Client: What is the target, and where does the binder sit?

Consultant: It is a DUF1353 domain-containing protein from Fibrobacter, possibly just one domain of it. The site is largely helical, rich in aromatic side chains and bordered by basic ones. All structures and effects on binding here are computed predictions, and none is a measurement.

Client: The target sequence is: MNFRLKSWDVFSWTAMRGGLFRLDNDFRAVWTDNDGKEYRFEFRRGLVWDGASVPKIFRWYLPNIDEMNLPYTLAGLVHDFCYGSECLPKDLADDLFRGTMRDAGIPRRKASFAEWLVEHFAKSHYGRKNDSHGIRFYGNMYRGR

The starting design, a 73-residue minibinder, is: MKAPEYKDLSDEEKEQFKRFNEIALPTHKDFLKNGKLSDKNRKRLKKIIDGIEKGNLEESFQDSIDFLEENLD

The predicted pose of the binder on its target:
């Protein structure tokens, strides 16, 4: 599935201990899939996530957060939300991560590598990542049109 | 930008590197067996696989990343 980031509101975060980030404000973002179906997310202030979840050994190449590139930072946020809330199947959540990286300007092959890396290093976290500070309680996803 | 050298990795980073290679090795072997590769890329891939299997990974780490980037869909 090739997702496209259709729209997003500006957001900011506060760094926490242990490589975590806490969302400073409510915001919305919308993706479309190959058929133009919309996936609308609402994220709420207080949401905690760990960025792109890239292992430290790769952060020289794929940083967890990019303060100058909000769509890049959004890729990690939506991915962690999907893993914790299970609002999408794992493979669609991974596709959403890759698509958002591409819309952030990451070259296609680098975005595919990033997805492969996260998919394999975070494989055991899907469905049990709800313990990421109650992430499921800090947002909603709606399907439409 | 360049991958860090193996000698400069922390113990945690070395474990992550080992885990990366354990995951990547089957992928590389599948490309070698089933991939449509030029003769030069076959030779390159065999060198990557050999380096991973021997546990001498300084040269292979960057080459493995580069190969995966070029060949992942």
């Amino acid at each position: 599935m090739n997702f496209r980031l259709k729209s997003w509101d500006v957001f900011s975060w506060t760094a926490m201990r242990g490589g975590l980030f806490r969302l400073d404000n409510d915001f919305r973002a919308v993706w479309t899939d190959n058929d133009g179906k919309e996936y609308r997310f609402e994220f709420r202030r207080g949401l905690v996530w760990d960025g792109a979840s890239v292992p430290k050994i790769f952060r020289w190449y794929l940083p967890n957060i990019d303060e100058m590139n909000l769509p890049y930072t959004l890729a990690g946020l939506v991915h962690d939300f999907c893993y914790g809330s299970e609002c999408l199947p794992k493979d669609l959540a991974d596709d959403l991560f890759r698509g958002t990286m591409r819309d952030a300007g990451i070259p296609r092959r680098k975005a595919s590598f990033a997805e492969w890396l996260v998919e394999h290093f975070a494989k055991s976290h899907y469905g049990r990542k709800n313990d990421s500070h109650g992430i499921r309680f800090y947002g909603n996803m709606y399907r439409g049109r | 930008m360049k991958a860090p050298e193996y000698k400069d990795l922390s113990d945690e980073e070395k474990e992550q590197f080992k885990r990366f290679n354990e995951i990547a090795l089957p992928t590389h072997k599948d490309f070698l067996k089933n991939g449509k590769l030029s003769d030069k890329n076959r030779k390159r891939l065999k060198k990557i696989i050999d380096g991973i299997e021997k546990g001498n990974l300084e040269e292979s780490f960057q080459d493995s990343i580069d190969f995966l980037e070029e060949n992942l869909d």

How do they meet?

Consultant: The binder's N-terminal loop lies against target W60, Y61 and I57. Helix 1 runs from target P55, K56 and I57 across F58 to W116, H120 and F121. Helix 3 and the tail cover target I57, F58, Y61, F113 and W116. Each step mutates the binder and is compared with the parent sequence, the best design so far.

Client: Rank P4D with F61L against the parent sequence. Which binds more strongly?

Consultant: The parent sequence, by prediction, so it stays. Binder P4 rests on target W60, and F61, in helix 3, on I57 and F58. The variant cannot be placed reliably. Trading proline for a charge and shrinking an aromatic side chain could each weaken nonpolar packing, but their effects cannot be separated.

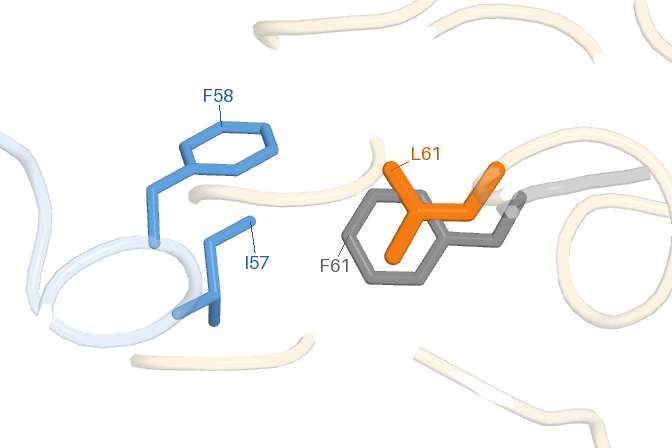
F61L beside target I57 and F58, with the old side chain gray, the new one orange and target residues blue. Throughout, dashed lines are the polar contacts of just the one model drawn; the text goes by what most predictions agree on, which may be fewer bonds.

Client: Is N56K likely to hurt the interaction?

Consultant: No, predicted binding stays about the same. Neither asparagine nor lysine at this binder loop position keeps a steady hold on the target, so the added charge presumably has little to act on. The mutation is not kept.

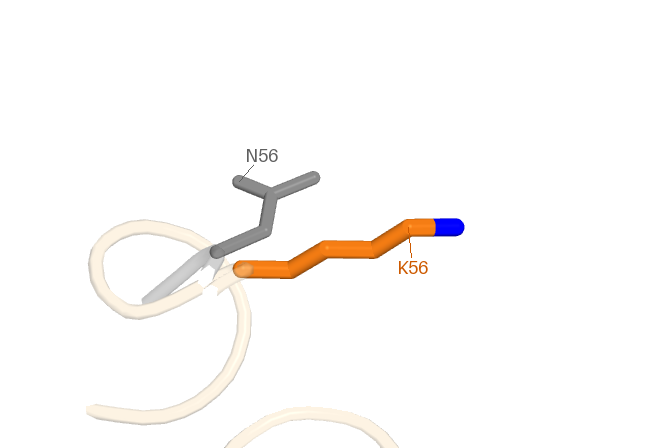
N56K, with no target residue near enough to draw.

Client: What is the expected effect of A3M?

Consultant: It is expected to enhance binding, and it joins the parent sequence. Both residues touch target W60 from the N-terminal loop, but the long, flexible methionine can plausibly cover more of the ring. Other contacts shift too. Binder L68 gains target F58 and Y61, with a backbone hydrogen bond to Y61, while binder F61 and I65 leave F58 and Q16 leaves P55.

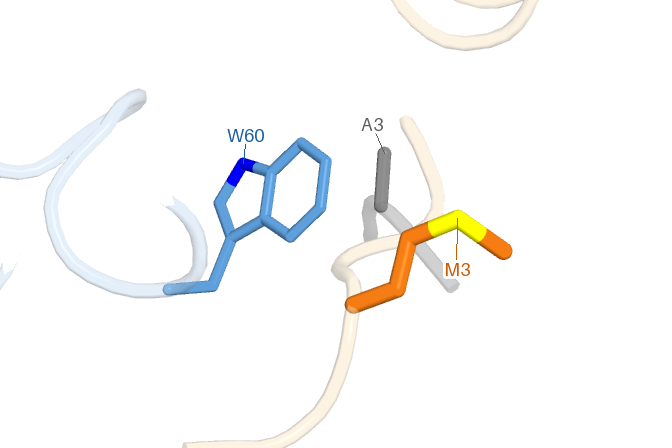
A3M beside target W60, with the old binder laid onto the new pose.

Client: How does Q16R with L68W rank against the parent sequence?

Consultant: The parent sequence is predicted to bind far more strongly and is retained. Binder Q16, in helix 1, touches target I57, while L68, in helix 3, sits against F58, Y61 and F113. No dependable binding pose emerges for the variant. Tryptophan may crowd those rings, or arginine may be unwelcome near target K56.

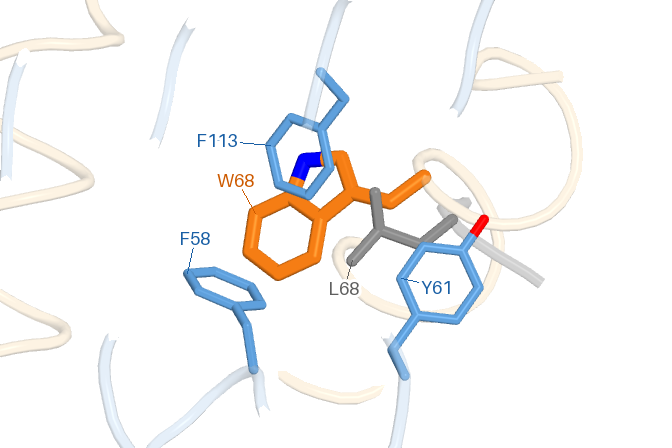
L68W with target F58, Y61 and F113, the variant laid onto the earlier design's pose.

Client: Would N21H with G51K hurt the interaction?

Consultant: No, the pair is predicted to help greatly, and both are carried forward. These positions, in helices 1 and 2, make no steady target contact before or after. Elsewhere, binder E12 forms a salt bridge with target K56 and Q16 regains P55, while binder F17, I65 and L68 lose target I57, W60 and F58, respectively. The effect looks indirect. Replacing glycine may steady helix 2, but neither mutation can be credited alone.

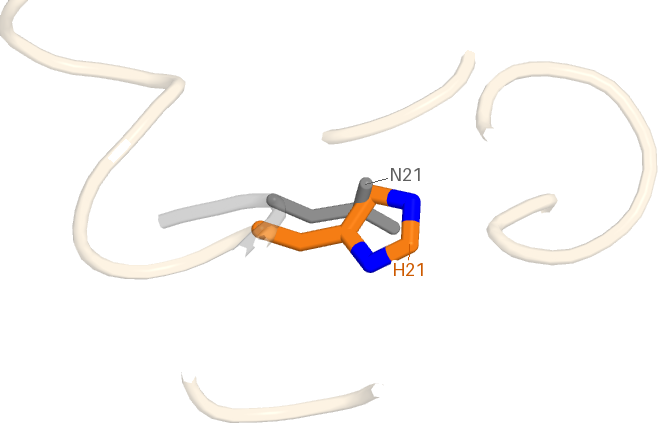
N21H, with no target residue within drawing range.

Client: What should I expect from M3R with Q16E?

Consultant: Much weaker predicted binding, so both are dropped. Arginine still touches target W60. Glutamate keeps glutamine's contacts with target P55 and I57 and its hydrogen bonding to the K56 and I57 backbone. However, binder E12 loses its salt bridge and F61 loses target F58, despite new contacts such as binder A24 with W116. Either new charge could be costly where a neutral side chain sat.

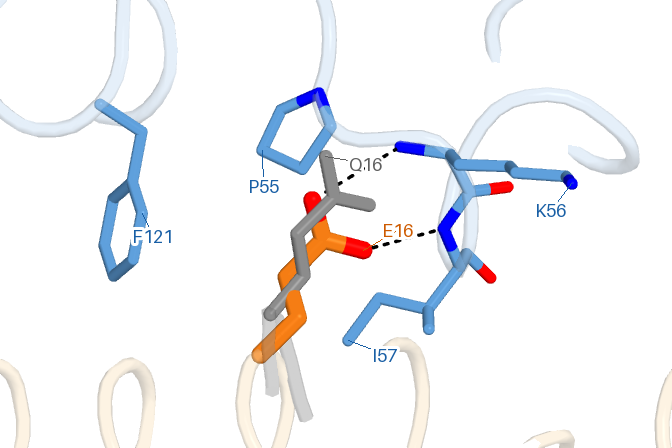
Q16E with target P55, K56, I57 and F121.

Client: Which binds more strongly, E22K or the parent sequence?

Consultant: The parent sequence, by a wide predicted margin, and it stays. Position 22 in helix 1 has no steady target contact in either form. The salt bridge to target K56 moves from binder E12 to E13, and binder F61 loses target F58. Reversing the charge may disturb the helix or be unfavorable near a site with basic edges, but the contacts leave the size of the loss unexplained.

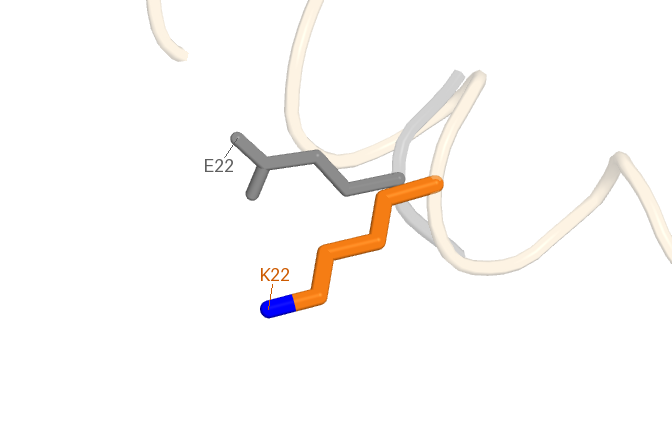
E22K, with no target residue close enough to show.

Client: Is E13I likely to hurt?

Consultant: Yes, badly, according to the prediction, and it is discarded. Isoleucine touches target K56 and I57 from helix 1 just as glutamate does, though the distant contact of binder D73 with target R108 disappears. Glutamate probably offers something isoleucine cannot: a negative charge beside the lysine. A beta-branched residue may also suit the helix less well.

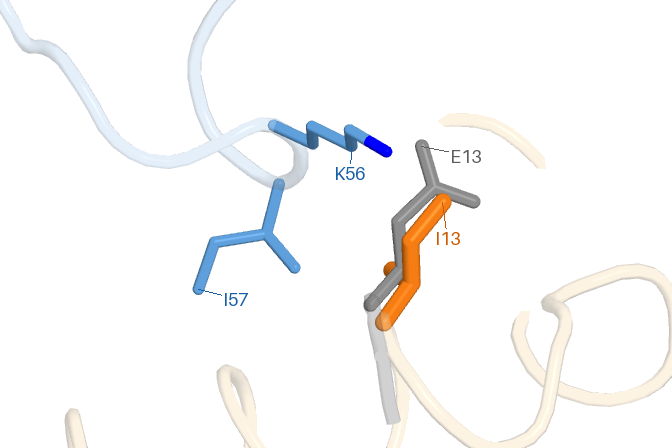
E13I beside target K56 and I57.

Client: What is the expected effect of M3F with Q16M?

Consultant: They are expected to diminish binding sharply, and neither is kept. In the parent sequence, M3 lies on target W60 and Q16 hydrogen-bonds to the backbone of K56 and I57. The variant has no trustworthy pose. Methionine cannot reproduce that amide's bonding, and a rigid phenylalanine may fit W60 poorly, but either could be responsible.

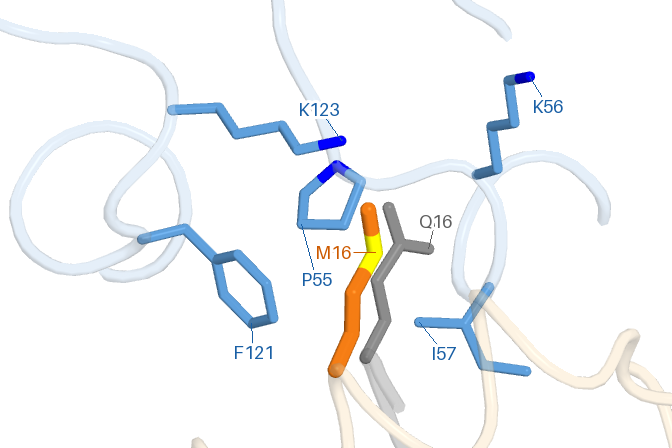
Q16M with target P55, K56, I57, F121 and K123, the variant laid onto the earlier design's pose.

Client: Rank F20W against the parent sequence.

Consultant: The parent sequence appears far stronger in the prediction and remains in place. Binder F20 reaches from helix 1 into the aromatic cluster of target F58, F113 and W116. Tryptophan keeps those neighbors and adds L117. The larger ring probably strains a space that suits phenylalanine, so touching more of the target need not mean fitting it better.

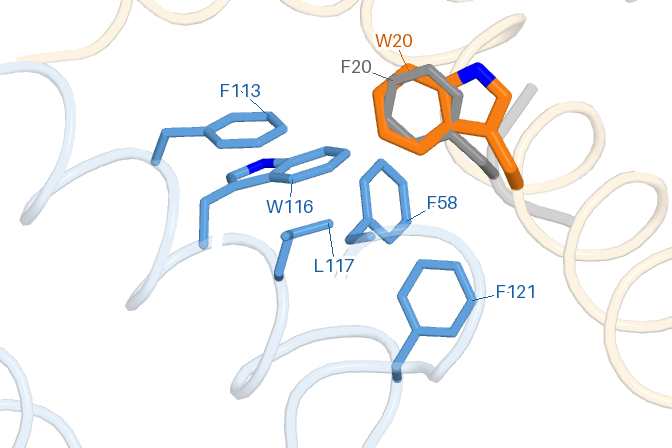
F20W among target F58, F113, W116, L117 and F121.

Client: Would Q62F with E69N hurt the interaction?

Consultant: Yes, the prediction is weaker binding, so the pair is left out. Both are in helix 3. Binder Q62 only grazes target W60, whereas phenylalanine settles against it. N69 keeps the hydrogen bond to target Y61 and the packing on Y61 and F113. Losing a negative charge near target R109 and K110 might outweigh the new ring contact, though the phenylalanine could itself be the problem.

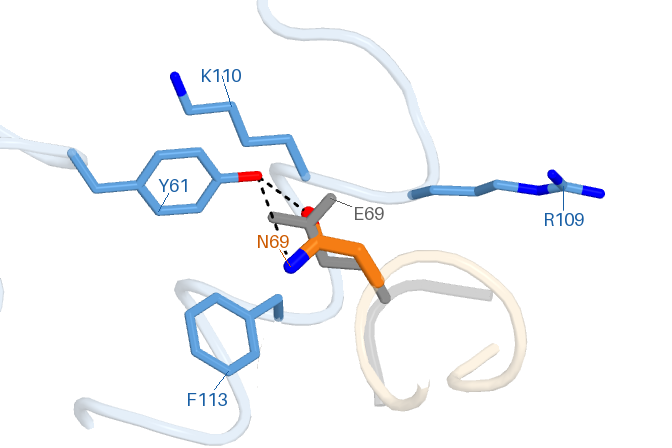
E69N with target Y61, R109, K110 and F113.

Client: What effect is expected from M1I?

Consultant: Essentially none, and the parent sequence is unchanged. Both side chains lie against target W60. The tip of the binder chain is probably mobile enough to accommodate either nonpolar shape.

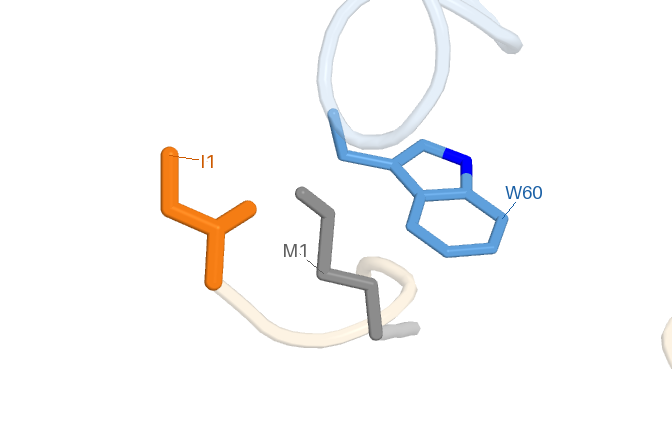
M1I beside target W60, with the old binder laid onto the new pose.

Client: How does L68I rank against the parent sequence?

Consultant: They look equivalent in predicted binding, so leucine stays. Isoleucine is the same size and keeps the contacts with target F113 and W116. Binder E69 picks up target R109, while F20 loses F113 and D73 loses R108, with no apparent net effect.

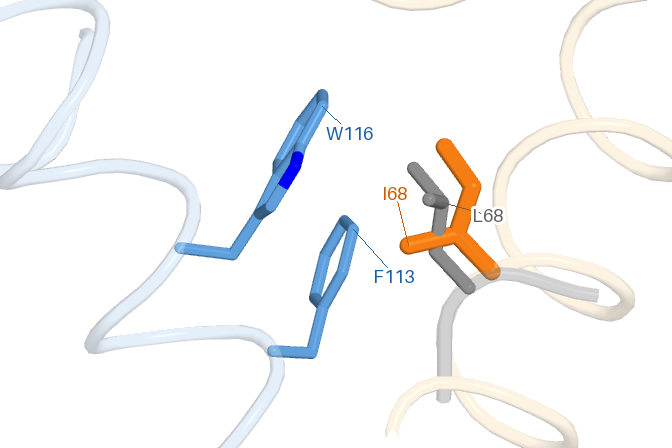
L68I against target F113 and W116.

Client: Is F61W likely to hurt?

Consultant: No, the modelled interaction is about as strong, and the mutation is not adopted. Binder F61 touches target F58, whereas tryptophan touches I57 instead. Binder T27 also gains a hydrogen bond to target W116. This part of helix 3 seems to have room for a larger ring, which swaps one nonpolar neighbor for another.

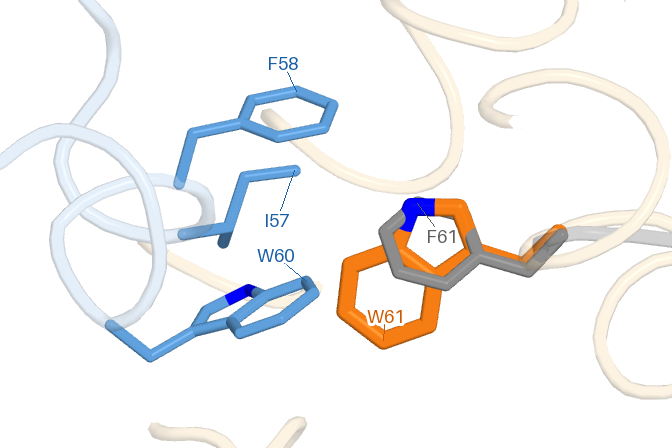
F61W with target I57, F58 and W60.

Client: What is the expected effect of L9Y?

Consultant: No real change is expected, so L9 remains. Tyrosine rests on target I57 from the N-terminal loop as leucine does, although binder F20 loses target F113. Either side chain apparently supplies enough nonpolar surface here.

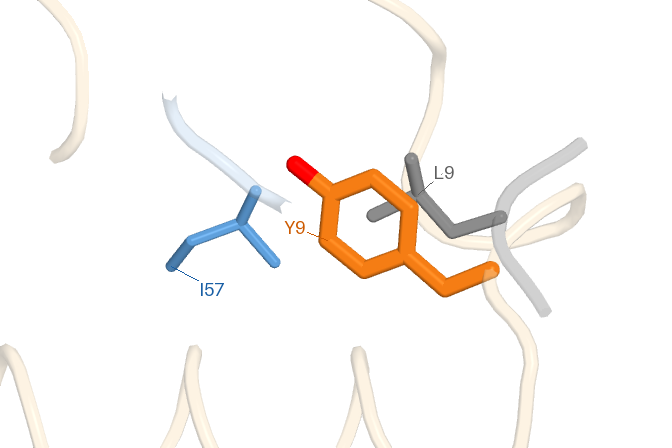
L9Y beside target I57.

Client: Which binds more strongly, M1E or the parent sequence?

Consultant: Neither, as they are predicted to be about level, and methionine stays. Glutamate only brushes target W60, where methionine lies against it. Together with M1I, this suggests that position 1 contributes little, perhaps because binder M3 and P4 already cover the ring.

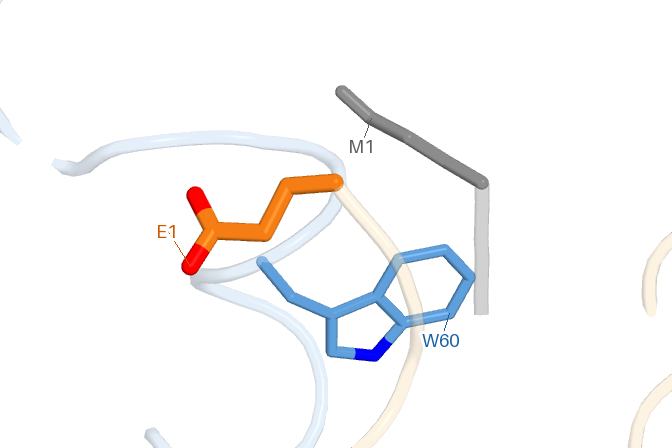
M1E near target W60, with the old binder laid onto the new pose.

Client: Would T27R hurt the interaction?

Consultant: No, predicted binding is about unchanged, and the parent sequence stands. Threonine in helix 1 hardly reaches target W116, while arginine lies against it, and binder I65 gains target W60. Arginine can pair well with an aromatic ring, but here the cost of ordering its long side chain may cancel the benefit.

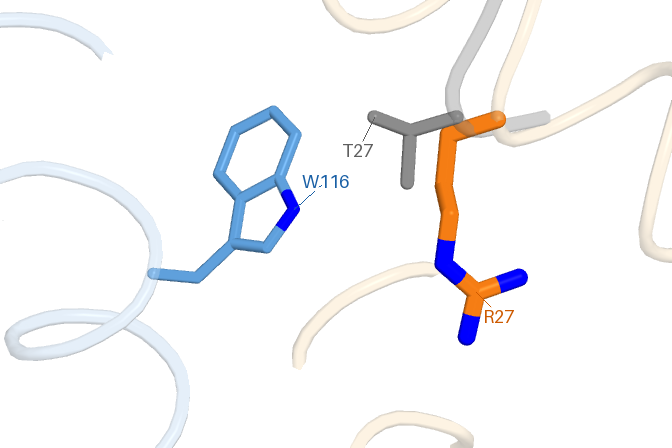
T27R beside target W116.

Client: What should I expect from L68V?

Consultant: A large drop in predicted binding, so leucine is retained. Valine still touches target F113 and W116, and binder E69 gains target R109, as it does with L68I. Since isoleucine is tolerated, branching alone is an unlikely cause. Valine is one carbon smaller and probably fills the space against those rings less well.

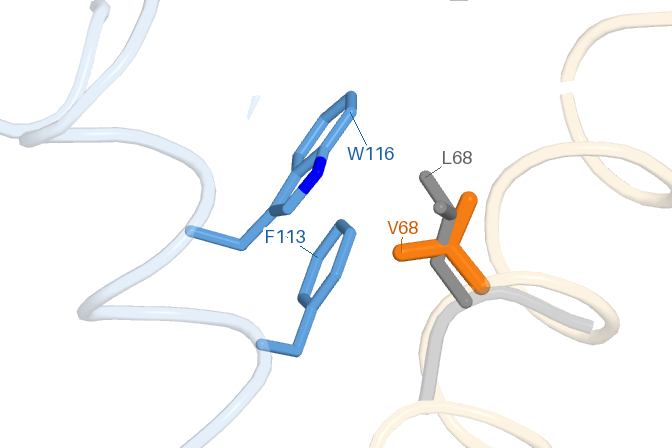
L68V against target F113 and W116.

Client: Which design is best overall?

Consultant: The one carrying A3M, N21H and G51K. It is predicted to bind far better than the start, with a confidently modelled interface.

Its sequence is: MKMPEYKDLSDEEKEQFKRFHEIALPTHKDFLKNGKLSDKNRKRLKKIIDKIEKGNLEESFQDSIDFLEENLD

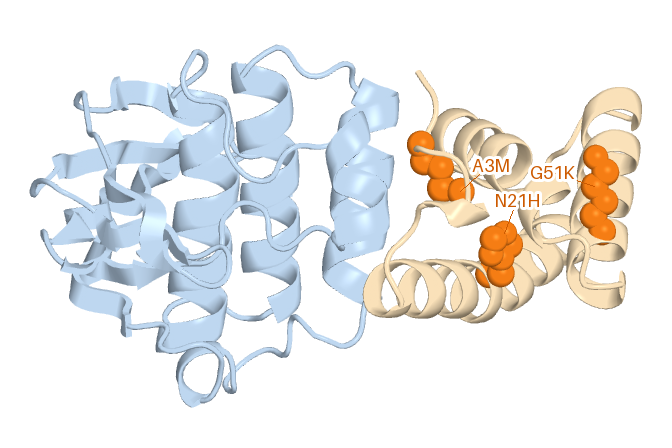
The whole final complex, with the target pale blue, the binder pale orange and side chains that differ from the start as orange spheres.

Client: What does this target want from a binder?

Consultant: The predictions favor well-sized nonpolar side chains over target F58, F113 and W116: phenylalanine at binder position 20 and leucine or isoleucine at 68, supported by I23, I65 and L72. Position 61 takes phenylalanine or tryptophan. Target W60 is better served by methionine than alanine at binder position 3, next to P4, while positions 1, 9, 27 and 56 tolerate the changes tried.

Around that core, the favored design puts acids by the target's basic residues, with binder E12 and E13 at K56 and D73 at R108. Binder Q16 hydrogen-bonds to the target backbone and E69 to target Y61. Both are worth preserving, although they are only ever replaced alongside another mutation.

Away from the interface, the predictions favor keeping H21 and K51 together, along with E22. They argue against enlarging F20 to tryptophan, shrinking L68 to valine, making E13 nonpolar or reversing the charge at 22, and against treating an extra contact as a gain in itself.